# An antibody Fv against a helix-turn-helix protein

The target was a helix-turn-helix protein from *Daejeonella lutea*, possibly a single domain of it.

Target sequence: MQQHEDLYFTNLSYNLLRIRKERNLSQEDMATLCNVERSKIGKMENKRIDPRLTTLIALARGLNIDITELLKAPLEDQSQKNENGSN

Starting design: VH: EVQLVESGGALVQPGRSLRLSCAASGFTFSNYLMHWVRQAPGKGLEWVSGIDPKGKSTGYADSVKGRFTISRDNAKNSLYLQVNSLRAEDTALYYCVKAKKFTESPTSISFSLDYWGQGTLVTVSS VL: DIVMTQFPLSLPVTPGEPASISCRSSQSLLYGDGSSALDWYLQKPGQSPQLLIYLASNRFSGVPDRFSGSGSGTDFTLKISRVEAEDVGVYYCMQNDFRYTFGQGTRLEIK

Predicted starting complex, target first:
């Protein structure tokens, strides 16, 4: 995997984990919601698969988000960083 | 300093409703996931419900789904829990809880419960 | 839901001696980077719970270094190297993969 490609797989893993956990969904719940195999969700979260565009479209539709939300770089949380000093 | 102050707990009969409130201060409330966790007298902790920072997504424990509704008002820095059709097993101290995001890498995310209020007591007479 | 099982449920200790609390999950909490979705909390008598350990092994800010967490996947341990009187209370593990579930709690008491 080339470095610039790895960045997007990393973004996908992060955003799927974040959205799933923010919405209190299991991988199975997300699979059902999006009509995607649970194993594919697990692999995407662990950076073990290069998903098809149709898989990303299914995720975005099921989650009711723009597909670009799956691929965006993680946003820095300045308030949490400043408040707690977490490393 | 982070503060979370719950209110609205009361002694009520089964089948009644209450609205629990939590006033938040000392942090940018609209940036954080918020939760309700309850503890029956002499018992352990049970997660009840969670809500995302913008109030668009909610989650519920199976024991309360359909009866409880979590909400937030980010303009008032307030978290709410509407508790309907109360049962004896809902008797508990209800904590308002803030979550903080922790990561080791982008492939691990933990929303851990870093600040807890003092709780508000709901007693449902049997 | 993910079931969290703690043992022991009651742990009397002599001040100055070590303590060890175990937690087991019904399914793996492992992330791809080797960390795990497991927290430890302490509820001191008459107080609200407080976060001790996140991601199985990281001490939260202000937690003394006599507390350490270890384990991964399904088996986790909280250790206190030298128990102090202020450590009395009930310790809970919690999975934070989804719909948080707590262990039953371990009551640590001074003997």
């Amino acid at each position: 995997m080339q470095q610039h490609e790895d960045l997007y797989f990393t973004n996908l893993s992060y955003n799927l984990l974040r959205i799933r956990k923010e919405r209190n969904l299991s991988q199975e719940d997300m699979a059902t919601l999006c009509n995607v195999e649970r194993s594919k969700i697990g692999k995407m979260e662990n950076k073990r698969i290069d998903p098809r565009l149709t898989t990303l479209i299914a995720l975005a539709r099921g989650l009711n988000i723009d597909i670009t939300e799956l691929l965006k770089a993680p946003l820095e949380d300045q308030s949490q960083k400043n408040e707690n000093g977490s490393n | 300093e982070v503060q979370l102050v719950e209110s609205g707990g009361a002694l009520v009969q089964p089948g009644r409703s209450l609205r629990l409130s939590c006033a938040a201060s000392g942090f940018t409330f609209s940036n954080y996931l918020m939760h309700w966790v309850r503890q029956a007298p002499g018992k352990g902790l049970e997660w009840v419900s969670g809500i995302d920072p913008k109030g668009k997504s909610t989650g519920y424990a199976d024991s309360v789904k359909g009866r409880f509704t979590i909400s937030r008002d980010n303009a008032k820095n307030s978290l709410y829990l509407q508790v309907n059709s109360l049962r004896a097993e809902d008797t508990a101290l209800y904590y308002c809880v803030k979550a903080k995001k922790f990561t080791e890498s982008p492939t691990s995310i933990s929303f851990s419960l870093d600040y807890w209020g003092q709780g508000t007591l709901v007693t449902v007479s049997s | 839901d993910i079931v969290m099982t703690q043992f022991p449920l009651s742990l009397p200790v002599t001040p100055g001696e070590p303590a060890s609390i175990s937690c087991r999950s019904s399914q793996s909490l492992l992330y791809g980077d080797g960390s795990s979705a497991l927290d430890w909390y302490l509820q001191k008598p008459g107080q609200s719970p407080q976060l001790l350990i996140y991601l199985a092994s990281n001490r939260f800010s202000g937690v003394p270094d006599r507390f350490s967490g270890s384990g991964s996947g399904t088996d986790f341990t909280l250790k206190i190297s030298r128990v102090e009187a202020e450590d009395v209370g009930v310790y809970y593990c919690m999975q934070n993969d989804f719909r948080y579930t707590f262990g039953q709690g371990t009551r640590l008491e001074i003997k």

All structures and outcomes here were computed, so every statement about binding is a prediction, not a measurement. Numbering is sequential along each chain.

The starting Fv laid CDR-H3 along a target helix, with VH Ile109 against Tyr14, Leu17 and Arg18, and VH Phe111 against Lys21 and Glu22. CDR-L3 formed salt bridges to target Arg20, Lys21 and Asp29, CDR-L1 reached Asn46, and CDR-H1 met Ser79, Gln80 and Glu83.

## VH Ile109Gln + VL Phe98Lys

Predicted binding was weaker with this pair. VH Gln109 kept isoleucine's contacts and added a hydrogen bond to the backbone of target Tyr14. VL position 98 lost target Leu25, and its lysine lay near target Arg38. Charge repulsion may have hurt, but the pose also shifted and neither change was tested alone.

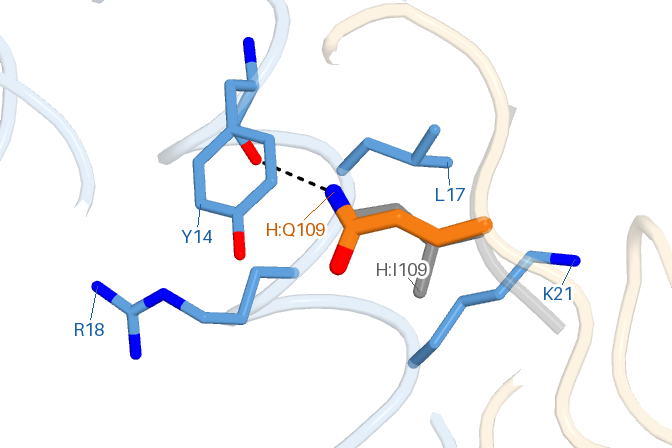
VH Ile109Gln beside target Tyr14, Leu17, Arg18 and Lys21, with the old side chain gray, the new one orange and target residues blue. These views use one predicted model apiece and draw its polar contacts as dashes; a bond that most other predictions lack is treated as absent in the text.

## VH Tyr32Gln

This change left predicted binding about the same. Tyrosine had hydrogen-bonded to target Ser79, Gln80 and Glu83, whereas glutamine found no lasting partner. Those bonds apparently contributed little.

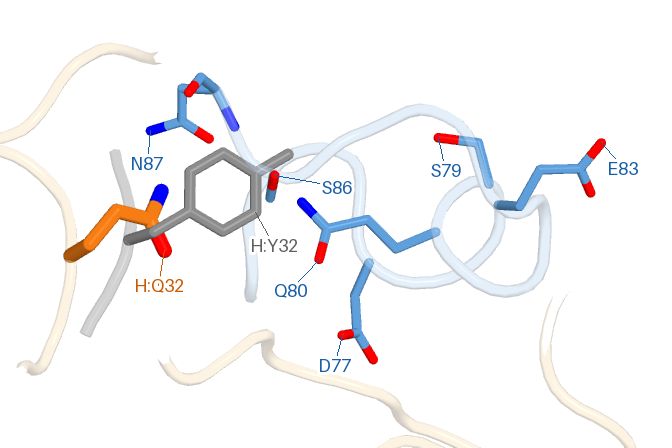
VH Tyr32Gln with target Ser79, Gln80 and Glu83.

## VH Asn31His

The variant was about as likely to bind, by the model. A hydrogen bond to target Ser79 became simple contact, again suggesting a tolerant patch. The starting design stayed in place.

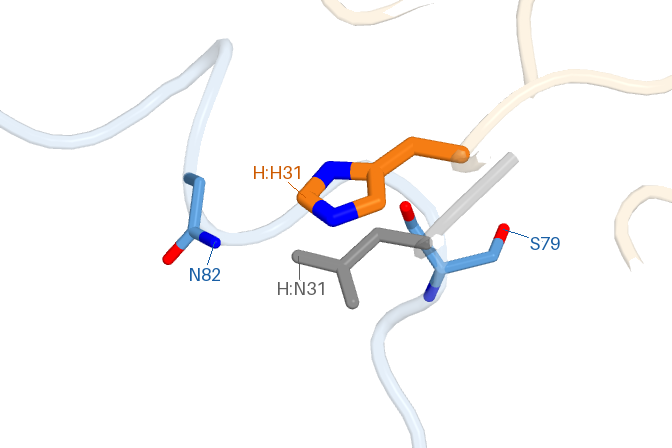
VH Asn31His near target Ser79 and Asn82.

## VH Ser105Tyr + VH Ile109Pro

This pair was predicted to bind better and became the best design so far. Where serine had made no stable contact, VH Tyr105 lay against target Thr10 and Pro74 and hydrogen-bonded to Asn11. VH Pro109 preserved isoleucine's contacts, including the backbone hydrogen bond to target Lys21. The pose shifted, and VH Pro106 left target Thr10 and Tyr14. Added aromatic surface and a stiffer loop could each have helped.

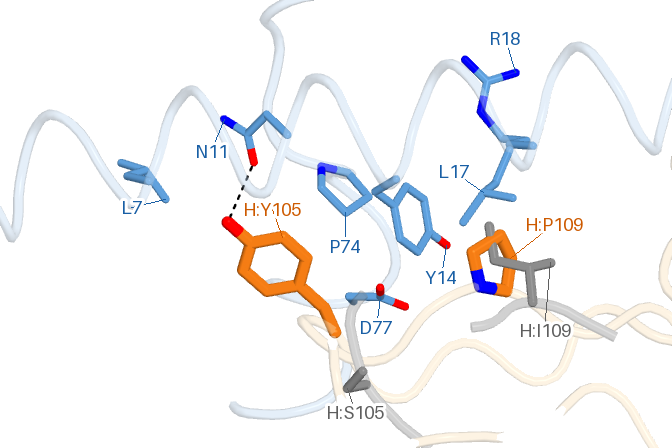
VH Ser105Tyr + VH Ile109Pro with target Asn11, Tyr14, Leu17, Arg18 and Pro74.

## VH Asp52Gly

Predicted binding hardly moved, and the change was not kept. Aspartate and glycine both only grazed target Glu22, so the side chain seemed dispensable.

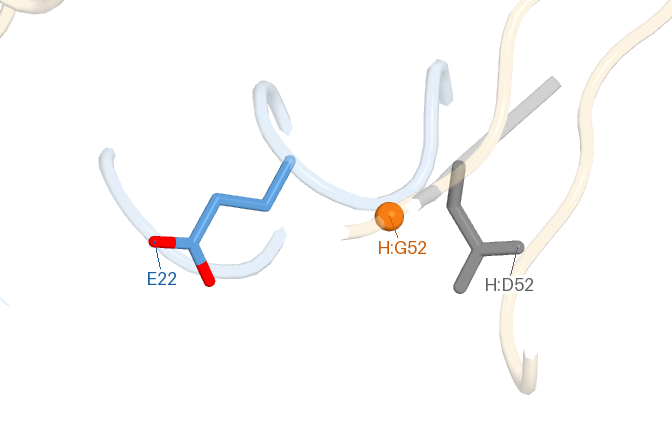
VH Asp52Gly near target Glu22.

## VL Gly32Glu

The model made this variant far less likely to bind. Glycine's backbone had hydrogen-bonded to target Asn46; with glutamate, the Fv could not be placed reliably. The turn may need glycine's small size or backbone freedom.

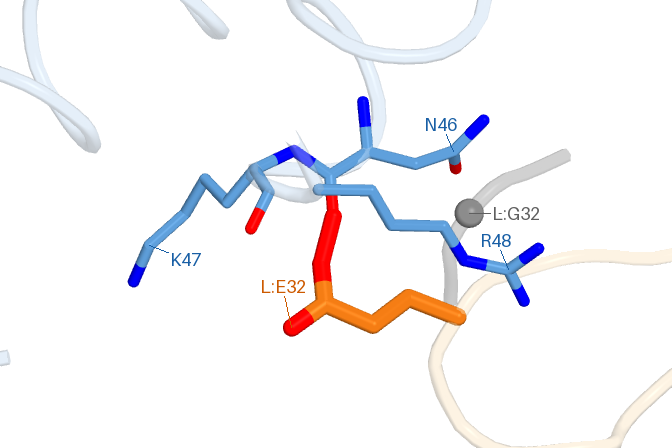
VL Gly32Glu with target Asn46, Lys47 and Arg48.

## VH Tyr105Arg

The arginine variant was expected to be a weaker binder. It retained none of tyrosine's contacts with target Thr10, Asn11 and Pro74. Like the original serine, it failed to engage the patch, which suggests that a ring suits this surface.

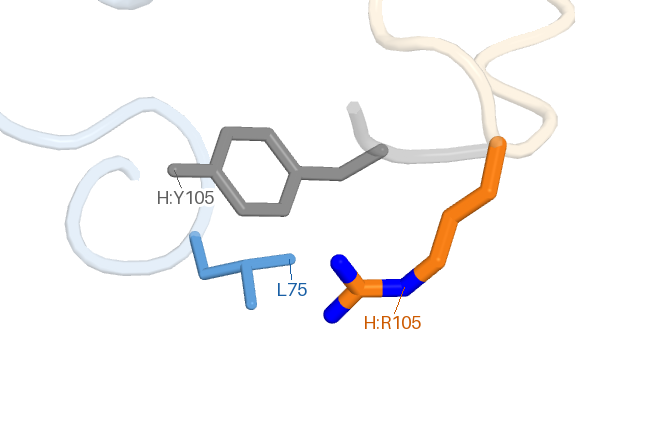
VH Tyr105Arg near target Leu75, with the old binder laid onto the new pose.

## VH Thr58Ser

Predicted binding was essentially unchanged, and threonine stayed. Both residues merely skirted target Arg23 and Asn24, leaving the methyl group little to do.

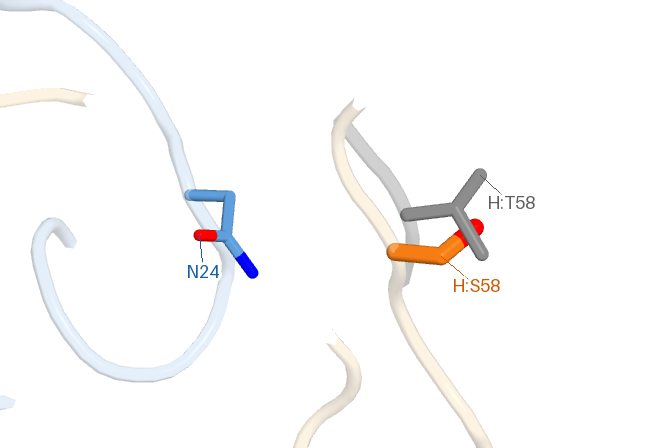
VH Thr58Ser near target Asn24.

## VH Asp52Tyr

This variant was predicted to bind much worse. Tyrosine rested against target Glu22, which aspartate had scarcely reached. The extra contact does not explain the loss, though a rigid ring may be hard to accommodate here.

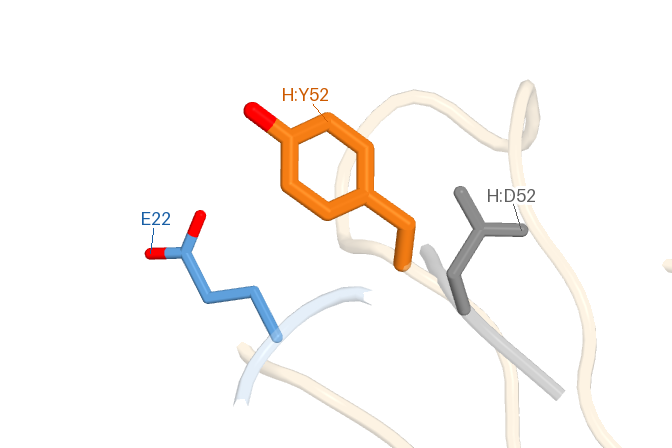
VH Asp52Tyr beside target Glu22.

## VH Ser108Asp

Predicted binding was far weaker. Serine had brushed target Tyr14 and Leu17, and the aspartate variant gave no dependable pose. A charge beside this largely nonpolar surface may be costly, since it would have to shed water.

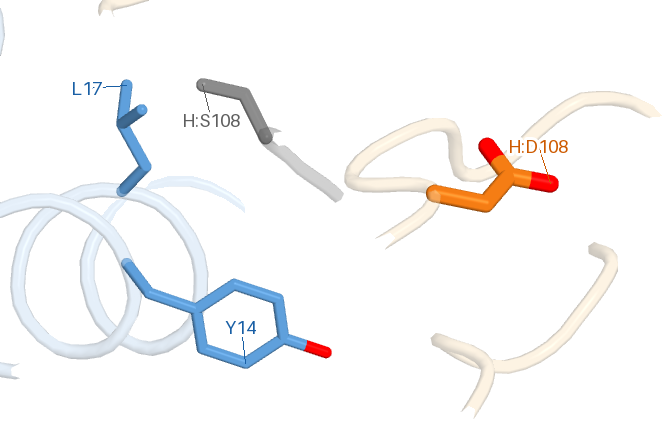
VH Ser108Asp with target Tyr14 and Leu17, the variant laid onto the earlier design's pose.

## VH Asp52Arg

Arginine was expected to bind about as well as aspartate and was not adopted. It lay against target Arg23 despite their like charges, while new hydrogen bonds from CDR-L3 to target Lys21 and Asn24 may have compensated. Size alone therefore seems not to explain the tyrosine result.

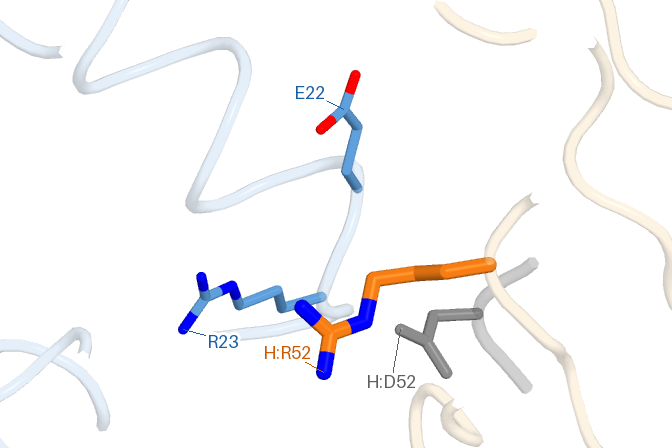
VH Asp52Arg with target Glu22 and Arg23.

## VH Leu33Asn

With asparagine, the design was more likely to bind, by the model, and the change was carried forward. Leucine had simply touched target Glu22; asparagine kept that contact and hydrogen-bonded to its backbone. VH Asp52 and Pro53 also settled against Glu22, and the VH Asn31 backbone bonded to target Gln80. A small amide probably suits the exposed backbone at this helix end better than a hydrocarbon does.

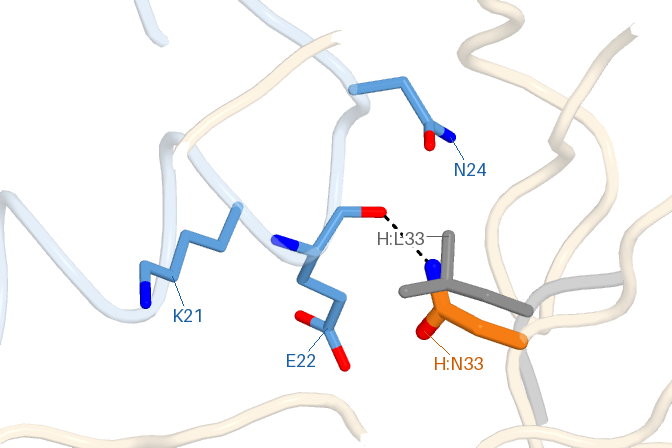
VH Leu33Asn with target Lys21, Glu22 and Asn24.

## VH Tyr105Phe + VL Gly32Lys

Together these changes were predicted to bind worse. VH Phe105 still met target Tyr14 and Pro74 but, lacking the hydroxyl, lost the hydrogen bond to Asn11. VL Lys32 gave up the backbone bond to target Asn46 and brought its charge near Arg48. Either change could account for the decline.

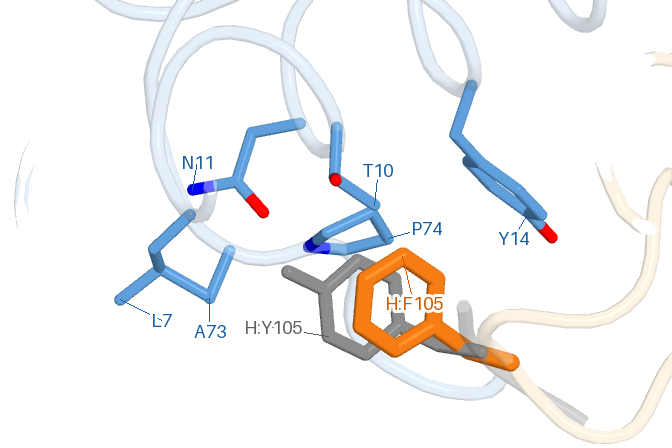
VH Tyr105Phe with target Thr10, Asn11, Tyr14, Ala73 and Pro74.

## VL Phe98Gln

Predicted binding was stronger, making this the best design so far. Phenylalanine had leaned on target Ser26. Glutamine did too, and also hydrogen-bonded to the side chain and backbone of target Gln27, while neighboring VL Arg99 regained its salt bridge to Asp29. This polar site appears to reward a neutral hydrogen-bonding group, which neither phenylalanine nor the earlier lysine offered.

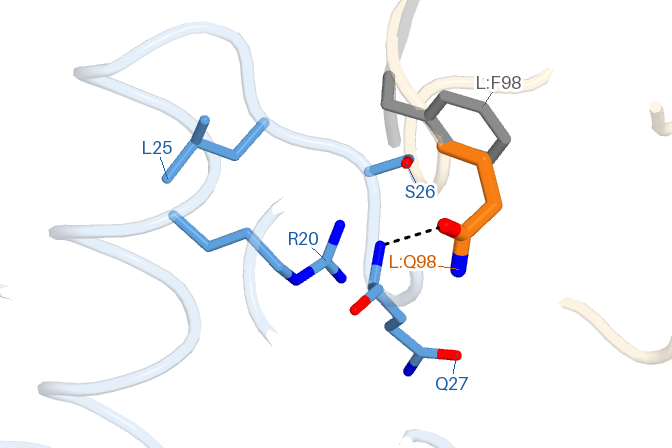
VL Phe98Gln with target Arg20, Leu25, Ser26 and Gln27.

## VH Phe111Glu

The outcome was a weaker expected binder, so phenylalanine stayed. Its ring had covered target Lys21 and Glu22, which glutamate hardly reached, and VH Asp52 and Pro53 lost contact with Glu22 as well. The hydrocarbon stems of these charged target residues probably favor a broad nonpolar partner.

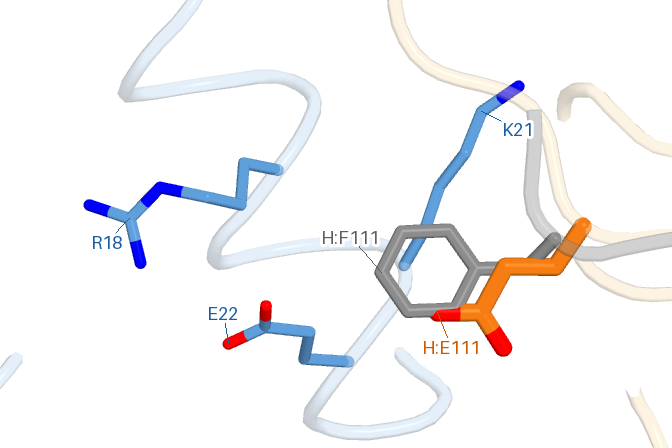
VH Phe111Glu with target Arg18, Lys21 and Glu22.

## The final design

The best design overall carried VH Leu33Asn + VH Ser105Tyr + VH Ile109Pro + VL Phe98Gln. It was predicted to bind far better than the starting design, with a confidently modeled interface.

Final sequences: VH: EVQLVESGGALVQPGRSLRLSCAASGFTFSNYNMHWVRQAPGKGLEWVSGIDPKGKSTGYADSVKGRFTISRDNAKNSLYLQVNSLRAEDTALYYCVKAKKFTEYPTSPSFSLDYWGQGTLVTVSS VL: DIVMTQFPLSLPVTPGEPASISCRSSQSLLYGDGSSALDWYLQKPGQSPQLLIYLASNRFSGVPDRFSGSGSGTDFTLKISRVEAEDVGVYYCMQNDQRYTFGQGTRLEIK

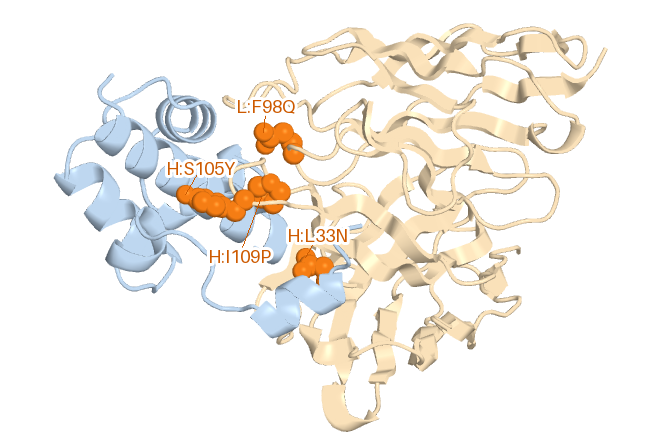
The whole final complex, with the target pale blue, the binder pale orange and side chains that differ from the start as orange spheres.

## What this target wants

The predictions favor ring-shaped side chains along the target helix from Asn11 to Glu22. Tyrosine at VH 105 supplies both surface and a hydrogen bond to target Asn11, and phenylalanine at VH 111 covers Lys21 and Glu22. Proline at VH 109 fits against target Tyr14, Leu17 and Arg18, although its own contribution was never isolated.

At the polar sites, the predictions favor neutral amides: asparagine at VH 33 for the backbone of target Glu22, and glutamine at VL 98 for Gln27. Glycine is best retained at VL 32, beside target Asn46. VL Asp97 and Arg99 formed salt bridges to target Arg20 and Asp29 but were never varied.

The changes to avoid, by the model, are acids at VH 108, VH 111 and VL 32, arginine at VH 105 and tyrosine at VH 52. Lysine at VL 32 or VL 98 is suspect, as each approached a target arginine. The changes tried at VH 31, 32 and 58 made little predicted difference, even where hydrogen bonds were lost.